# Antibody loops against a helical face of a Bacteroidota ester cyclase

A glutamate stands out from one helix of this Bacteroidota ester cyclase, a turn away from an arginine and flanked by nonpolar side chains. The binder was an antibody Fv. Structures and effects on binding alike were computational calls from modelled interfaces, not measurements.

Target: MDIASLNKTVVKRFNSAFMEKADLKVLPEIVADDFINHTAAKMVSSDVAGLIRFIEILHGGFSEIKVDIHEMIAEGDLVATRKTIHAVHTGMIFGHAPTGKAVTFSVMDFVKLRGGKYIAHWGQNNVMEVIGQL

Starting design: VH: EVQLVESGGGLVQPGGSLRLSCAASGFTSNFNDIHWVRQAPGKGLEWVAYIYIDVGDADYADSVKGRFTISADTSKNTAYLQMNSLRAEDTAVYYCSRRAFLDGGGLAFAYWGQGTLVTVSS VL: DIQMTQSPSSLSASVGDRVTITCRASQAIYDFLAWYQQKPGKAPKLLIYAASNLQSGVPSRFSGSGSGTDFTLTISSLQPEDFATYYCQSTYLTYTFGQGTKVEIK

Here is the predicted structure of the unmutated complex.
């Protein structure tokens, strides 16, 4: 059994079920109770509740959300991902009325897993910069 | 304008079957979850099931698992609730509803149909 | 599973009264709570989301507060159109409704 391949599968599921579909029921299966997002956006908490709030904010302003994973590299208990998130601005977000514009968010992140569940996340992205330019 | 319209309610005997429809219109595309929420006469609201119409993923409340099946026709933007082995306690107004992700964060049932009555009577 | 307990189950009030309804979750749900109003023969209407955010088009006399397990809906000055049944709902991972609170005219 290859732990790196299993961890990559969990990260793929996080992006397809949670990021794209906002399926909150997946979280108990792939995110640990003690999960910490070390780079959480300032408006959300660093725990699972912060993940849920972030996805609610993102899906509140955007639809047709699709994640393209460009690279995924695993070593030990870490998975690094370079991805883009594609969406359409169809809802109110931070005071911006829907514009109908297609947007692209760039994301690079690392997750640490334990027993097939997320326990830590570090990332850099331009989500707030893209929203600010609407 | 967003609309949800239920149909297919009626009178049915215990052990019988009935199929409800929820037609969605006025949504700009995209996120197509449909939920069923029921309310027995004089009682509160009970979540029953959901489906993502465009991918067909579904889930059910324990009270209806194995008896109810939810399906969708993506070309019609319509969800169906097939109700089998009906019992008296399934008597209720059945609403379809759609969640909204709301500004500032939040997920709640912002869109509702007017409901369709199902009566299971021996 | 998360259980949602509302109190009171019913109350009588006069126009102009301040009305308070409470909702308790069986486990912490942070601020993932919604409030709905339902009038007889009608579908529920969303009032409050994320515990305290007022839905578009809802009058400012409605307010929500709380986090964790204890939540409150307040109507600061009851109006004739506010006589209805009110439901809280957890939106944390599941979609559990409270039993409802009927607000009746005195």
């Amino acid at each position: 059994m290859d732990i790196a391949s299993l961890n990559k599968t969990v990260v793929k599921r996080f992006n397809s079920a949670f990021m794209e579909k906002a399926d909150l029921k997946v979280l108990p299966e792939i995110v640990a109770d003690d999960f910490i997002n070390h780079t959480a956006a300032k408006m959300v908490s660093s725990d699972v509740a912060g993940l849920i709030r972030f996805i609610e904010i993102l899906h509140g302003g955007f639809s047709e959300i699709k994640v393209d994973i460009h690279e995924m590299i695993a070593e030990g208990d870490l998975v690094a991902t370079r991805k883009t998130i594609h969406a359409v601005h169809t809802g109110m977000i931070f005071g911006h009325a829907p514009t109908g514009k297609a947007v692209t968010f760039s994301v690079m992140d690392f997750v640490k897993l334990r027993g097939g569940k997320y326990i830590a996340h570090w990332g850099q992205n331009n989500v707030m910069e893209v929203i600010g330019q609407l | 304008e967003v609309q949800l319209v239920e149909s297919g309610g009626g009178l049915v005997q215990p052990g019988g079957s009935l199929r409800l429809s929820c037609a969605a219109s006025g949504f700009t595309s995209n996120f197509n979850d449909i939920h069923w929420v029921r309310q027995a006469p004089g009682k509160g609201l009970e979540w029953v099931a959901y489906i993502y119409i465009d991918v067909g993923d579904a889930d059910y409340a324990d009270s209806v698992k194995g008896r109810f099946t939810i399906s969708a026709d993506t070309s019609k933007n319509t969800a169906y609730l097939q109700m089998n082995s009906l019992r008296a306690e399934d008597t209720a107004v059945y609403y379809c509803s759609r969640r909204a992700f709301l500004d500032g964060g939040g997920l709640a049932f912002a869109y509702w149909g007017q409901g369709t009555l199902v009566t299971v009577s021996s | 599973d998360i259980q949602m307990t509302q109190s009171p189950s019913s109350l009588s009030a006069s126009v102009g009264d301040r009305v308070t309804i409470t909702c308790r979750a069986s486990q912490a749900i942070y601020d993932f709570l919604a409030w709905y109003q339902q009038k007889p023969g009608k579908a529920p209407k969303l009032l409050i989301y994320a515990a305290s955010n007022l839905q578009s088009g809802v009058p400012s006399r409605f307010s929500g507060s709380g986090s964790g397990t204890d939540f409150t809906l307040t109507i600061s000055s009851l109006q004739p159109e506010d006589f209805a049944t009110y439901y809280c709902q957890s939106t944390y991972l599941t979609y559990t409704f409270g039993q409802g609170t009927k607000v009746e005219i005195k």

HC and LC mark the binder's heavy and light chains, each numbered sequentially, and unprefixed residues belong to the target. Each mutant was made from, and compared with, the working design, the best up to that point.

## 1. HC Y52L, F101W and G106A

Binding-wise, the HC Y52L/F101W/G106A mutant was predicted to be severely impaired. HC Leu52 lacked the hydroxyl for tyrosine's hydrogen bond to the Lys21 backbone, and HC Ala106 lost glycine's backbone hydrogen bond to Glu56. In the shifted pose, HC Trp101 kept Glu56 but traded Ala22 and His59 for Ile57 and Gly60. The lost hydrogen bonds may have outweighed the new packing.

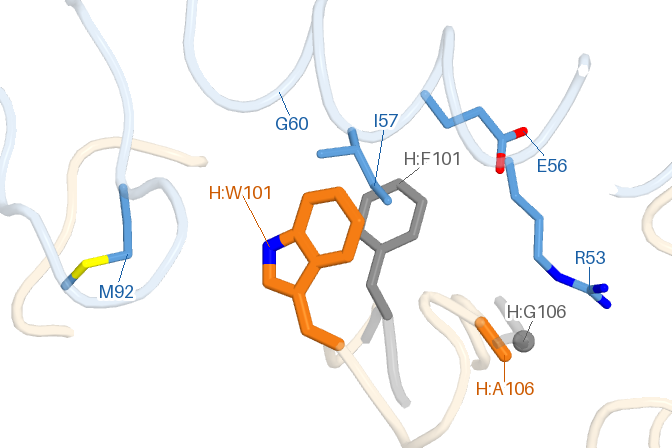
HC F101W and G106A near Arg53, Glu56, Ile57 and Gly60, with the old binder overlaid on the new pose, old side chains gray, new ones orange and target residues blue. Only one of the repeated predictions is pictured each time, with dashes for its possible hydrogen bonds; only those that persist from model to model count as bonds in the text.

## 2. LC F32A and L93Y

Under LC F32A and L93Y, predicted affinity fell steeply. LC Phe32 had covered Ala49, Ile52, Arg53 and Glu56, while LC Leu93 lay against Leu24 and Pro28. The mutant could not be placed reliably, so an emptied contact at one position and crowding at the other remained guesses.

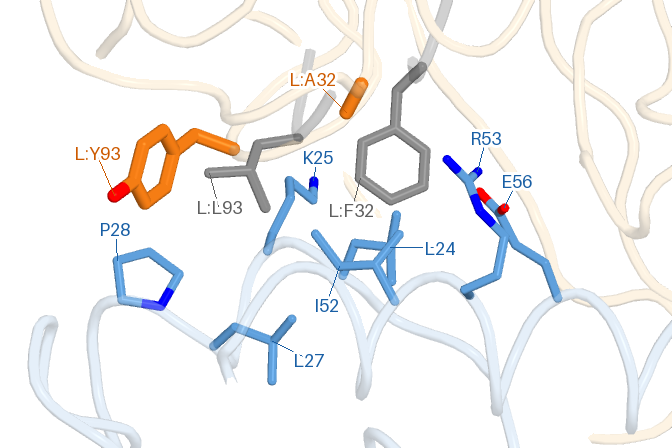
LC L93Y and F32A with Leu24, Pro28, Ile52, Arg53 and Glu56.

## 3. HC D54E, V55D and G106H

Introducing HC D54E, V55D and G106H gave much tighter predicted binding. In CDR-H3, HC His106 exchanged glycine's bond to Glu56 for packing and a hydrogen bond with Arg53. The pose moved, and HC Arg99 formed a salt bridge with Glu56. Neither new CDR-H2 acid held a steady contact, leaving their contribution unclear. This became the working design.

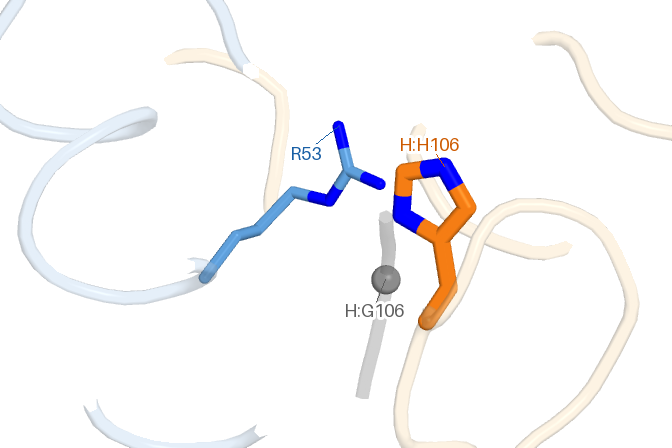
HC G106H beside Arg53, with the old binder overlaid on the new pose.

## 4. HC H106Y and LC F32W

The HC H106Y/LC F32W mutant showed greatly reduced binding in the model. HC Tyr106 still leaned on Arg53 but lacked histidine's hydrogen bond. LC Trp32 kept Ala49 and Ile52 and added Arg53, yet the HC Arg99 salt bridge disappeared. The larger rings perhaps disturbed neighbouring contacts.

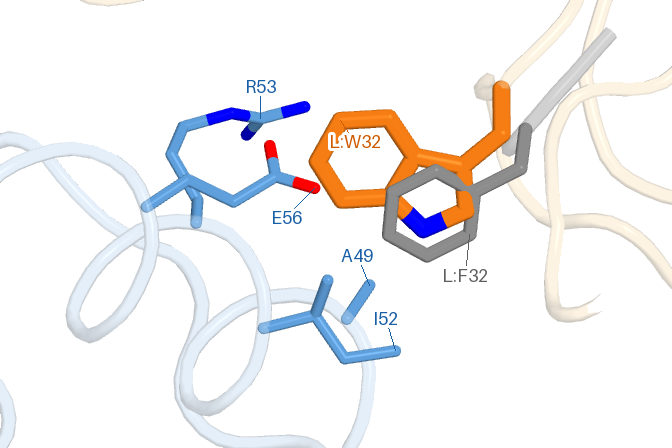
LC F32W against Ala49, Ile52, Arg53 and Glu56.

## 5. HC T28S, HC S29A and LC F32I

With HC T28S, HC S29A and LC F32I, modelled binding was badly impaired. The CDR-H1 replacements removed only glancing contacts. LC Ile32 held Ile52 but lost Ala49, suggesting that a branched chain covered this helix less well than a flat ring. The pose shifted, and HC Arg99 left Glu56.

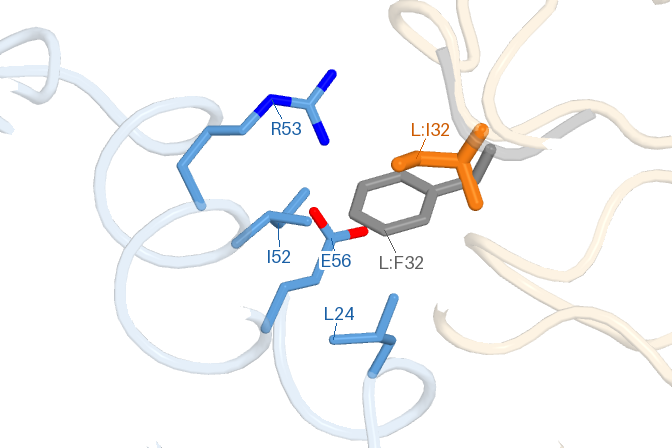
LC F32I near Leu24, Ile52, Arg53 and Glu56, with the old binder overlaid on the new pose.

## 6. HC F101V and LC Y30N

Under HC F101V and LC Y30N, computed affinity dropped sharply. HC Phe101 had spanned Glu56, Ile57 and Gly60, whereas valine reached only Gly60. LC Tyr30 had rested on Val48 and Ala49, but asparagine merely brushed Ala49. The binder shifted, probably for want of nonpolar surface.

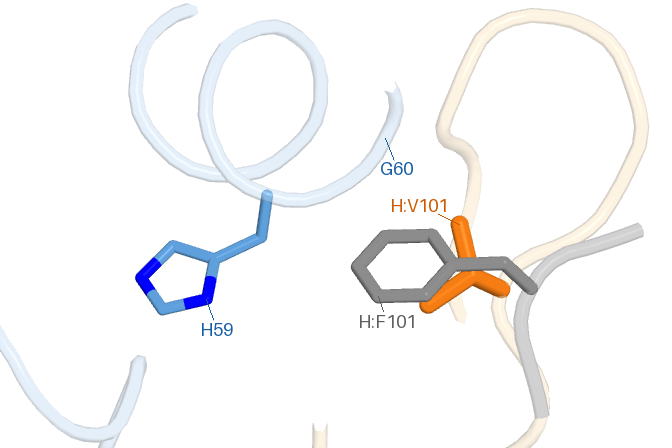
HC F101V near His59 and Gly60, with the old binder overlaid on the new pose.

## 7. HC L107M and LC D31I

Introducing HC L107M and LC D31I gave far looser predicted binding. HC Leu107 had packed against Glu56, and LC Asp31, Arg53's salt-bridge partner at the start, had by now only grazed Ala49. No trustworthy pose emerged to explain the loss.

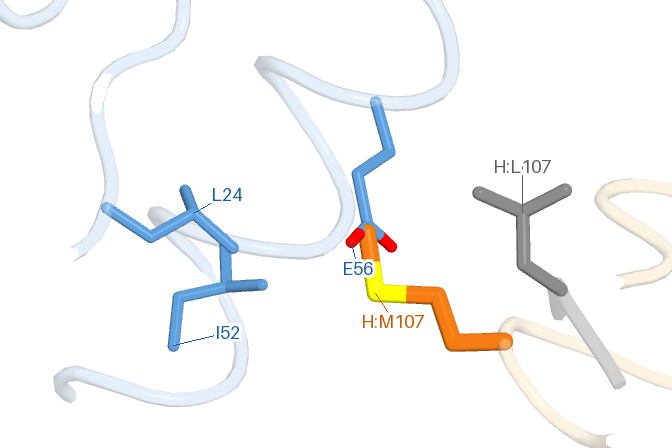
HC L107M near Leu24, Ile52 and Glu56, with the mutant overlaid on the earlier pose.

## 8. HC N30T, F31I and H106G

The HC N30T/F31I/H106G mutant showed improved binding in the model. HC Thr30 gave up asparagine's hydrogen bonds to His59, Gly60, Phe62 and Thr90, and HC Gly106 lost histidine's hold on Arg53. HC Ile31 kept His59 but swapped Glu56 and Gly60 for Lys21.

In the new pose, HC Tyr50 hydrogen-bonded to Asp23 and joined HC Trp47 against Lys25, which may have repaid those losses. This mutant was carried forward as the working design.

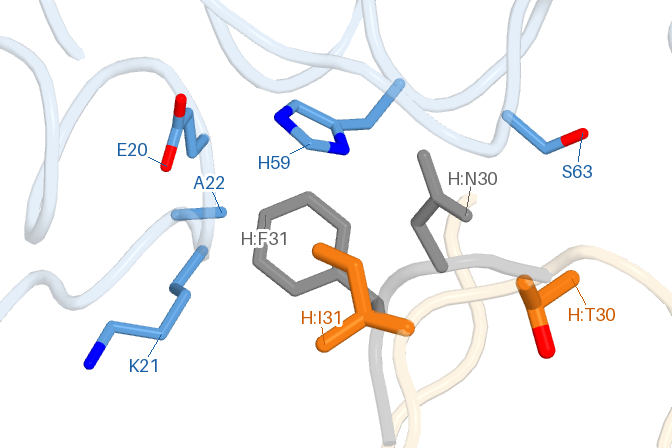
HC N30T and F31I near Lys21, Ala22, His59 and Ser63, with the old binder overlaid on the new pose.

## 9. HC S29P, HC G106D and LC D31E

Binding-wise, HC S29P, HC G106D and LC D31E together were predicted to be very damaging. HC Asp106 gained a salt bridge to Arg53, LC Glu31 preserved aspartate's, and HC Pro29, like serine, hardly met the target. However, the pose moved, breaking the HC Trp47 and HC Tyr50 contacts and bringing HC Glu54 near Glu64. Repulsion there may have added to the cost.

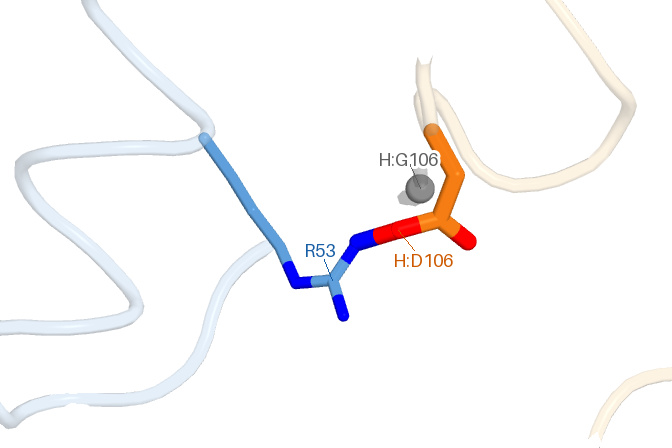
HC G106D beside Arg53, with the old binder overlaid on the new pose.

## 10. HC T30N and L107I

Under HC T30N and L107I, predicted affinity rose. HC Ile107 kept leucine's contact with Glu56 and also reached Leu24, while the restored HC Asn30 made no lasting contact. The added hydrophobic packing was a plausible cause, though it was not tested alone. Both replacements entered the working design.

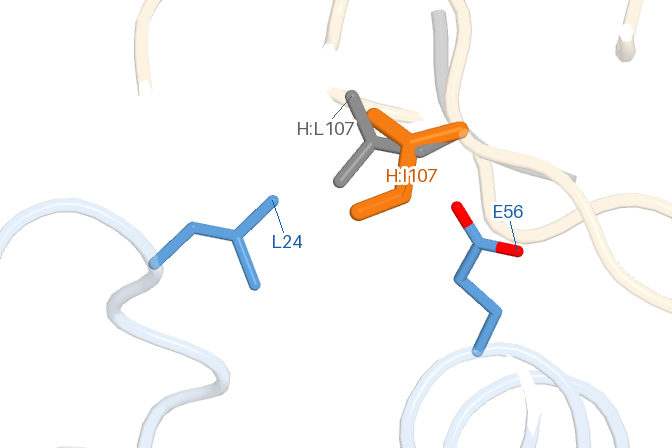
HC L107I with Leu24 and Glu56.

## 11. HC G105W and LC F32R

Introducing HC G105W and LC F32R gave much looser modelled binding. HC Trp105 packed against Arg53 but lost glycine's backbone hydrogen bond to it. LC Arg32 kept Ile52 and formed a salt bridge with Glu56, while abandoning Ala49 and Arg53. The new charge pair apparently could not offset these losses.

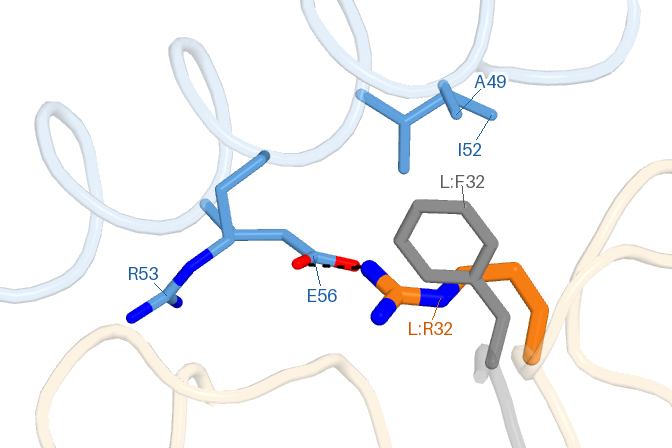
LC F32R against Ala49, Ile52, Arg53 and Glu56.

## 12. HC E54D and I107L

The HC E54D/I107L mutant showed greatly reduced predicted binding. HC Glu54 had by now formed a salt bridge with Lys66, which aspartate, one methylene shorter, did not sustain. HC Leu107 lost Leu24, and LC Phe32 slipped off Glu56. Reach and branching seemed to matter even between similar residues.

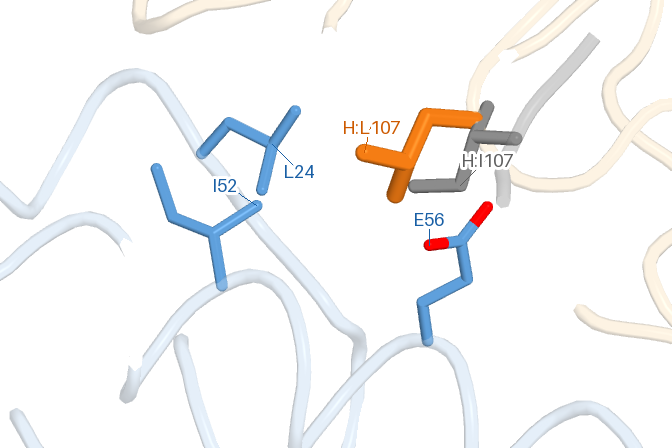
HC I107L with Leu24, Ile52 and Glu56.

## 13. HC G106S, LC D31E and LC L93S

With HC G106S, LC D31E and LC L93S, computed binding was heavily impaired. HC Ser106 lost the backbone bond to Glu56, and this time LC Glu31 missed the Arg53 salt bridge. LC Ser93 retained Pro28 but not Leu27, likely being too small and polar for that patch.

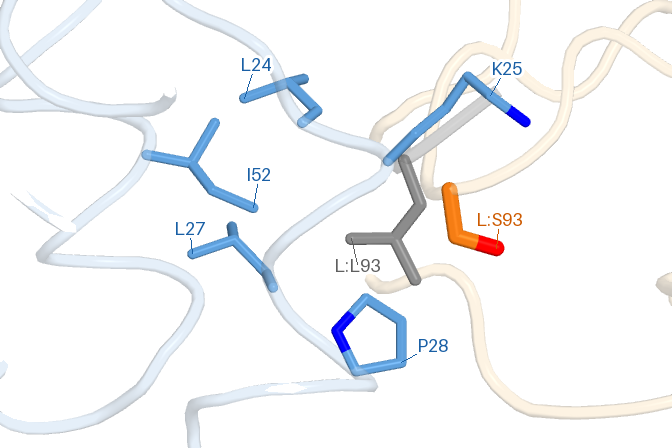
LC L93S near Leu24, Leu27, Pro28 and Ile52.

## 14. HC Y50D, HC F101Q and LC F32M

Under HC Y50D, HC F101Q and LC F32M, predicted affinity plunged. HC Asp50 gained a salt bridge to Lys25, where tyrosine had only skimmed Asp23. But HC Gln101 traded Ala22, Glu56 and His59 for Gly60, and LC Met32 kept only Ile52. Flexible chains seemed poor substitutes for the rings flanking Glu56.

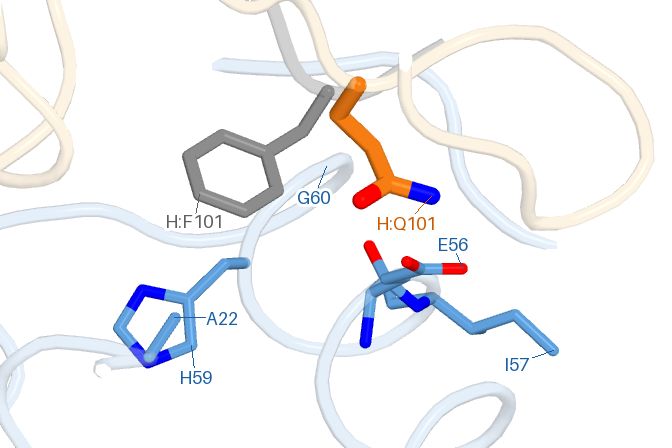
HC F101Q near Ala22, Glu56, His59 and Gly60.

## What this target wants from a binder

Mutant 10 was the best overall, carrying HC F31I, D54E, V55D and L107I. Its interface was confidently modelled, and its predicted binding far exceeded that of the start.

Final design: VH: EVQLVESGGGLVQPGGSLRLSCAASGFTSNINDIHWVRQAPGKGLEWVAYIYIEDGDADYADSVKGRFTISADTSKNTAYLQMNSLRAEDTAVYYCSRRAFLDGGGIAFAYWGQGTLVTVSS VL: DIQMTQSPSSLSASVGDRVTITCRASQAIYDFLAWYQQKPGKAPKLLIYAASNLQSGVPSRFSGSGSGTDFTLTISSLQPEDFATYYCQSTYLTYTFGQGTKVEIK

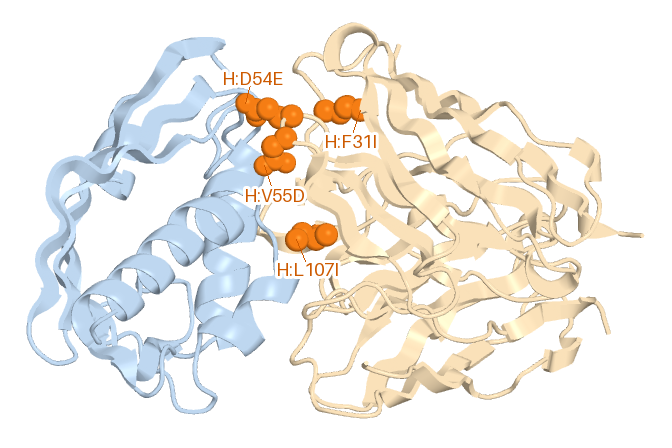
The final complex, target pale blue and binder pale orange, with side chains that differ from the start as orange spheres.

No replacement was tested alone, so these preferences are inferences. The predictions favored phenylalanine at LC 32, over Ala49, Ile52, Arg53 and Glu56, and at HC 101, over Ala22, Glu56 and His59. They favored branched hydrophobic residues nearby, with HC Ile107 on Leu24 and LC Leu93 on Leu27 and Pro28. Glycines at HC 105 and 106 offered backbone hydrogen bonds to Arg53 and Glu56, although histidine at HC 106 suited an earlier pose.

Around this core, the models favored acids facing basic residues: LC Asp31 at Arg53, HC Glu54 at Lys66, and HC Asp55 and HC Asp57 at Lys21. They disfavored mutants that resized either phenylalanine, shortened HC Glu54, or gained a salt bridge while giving up packing.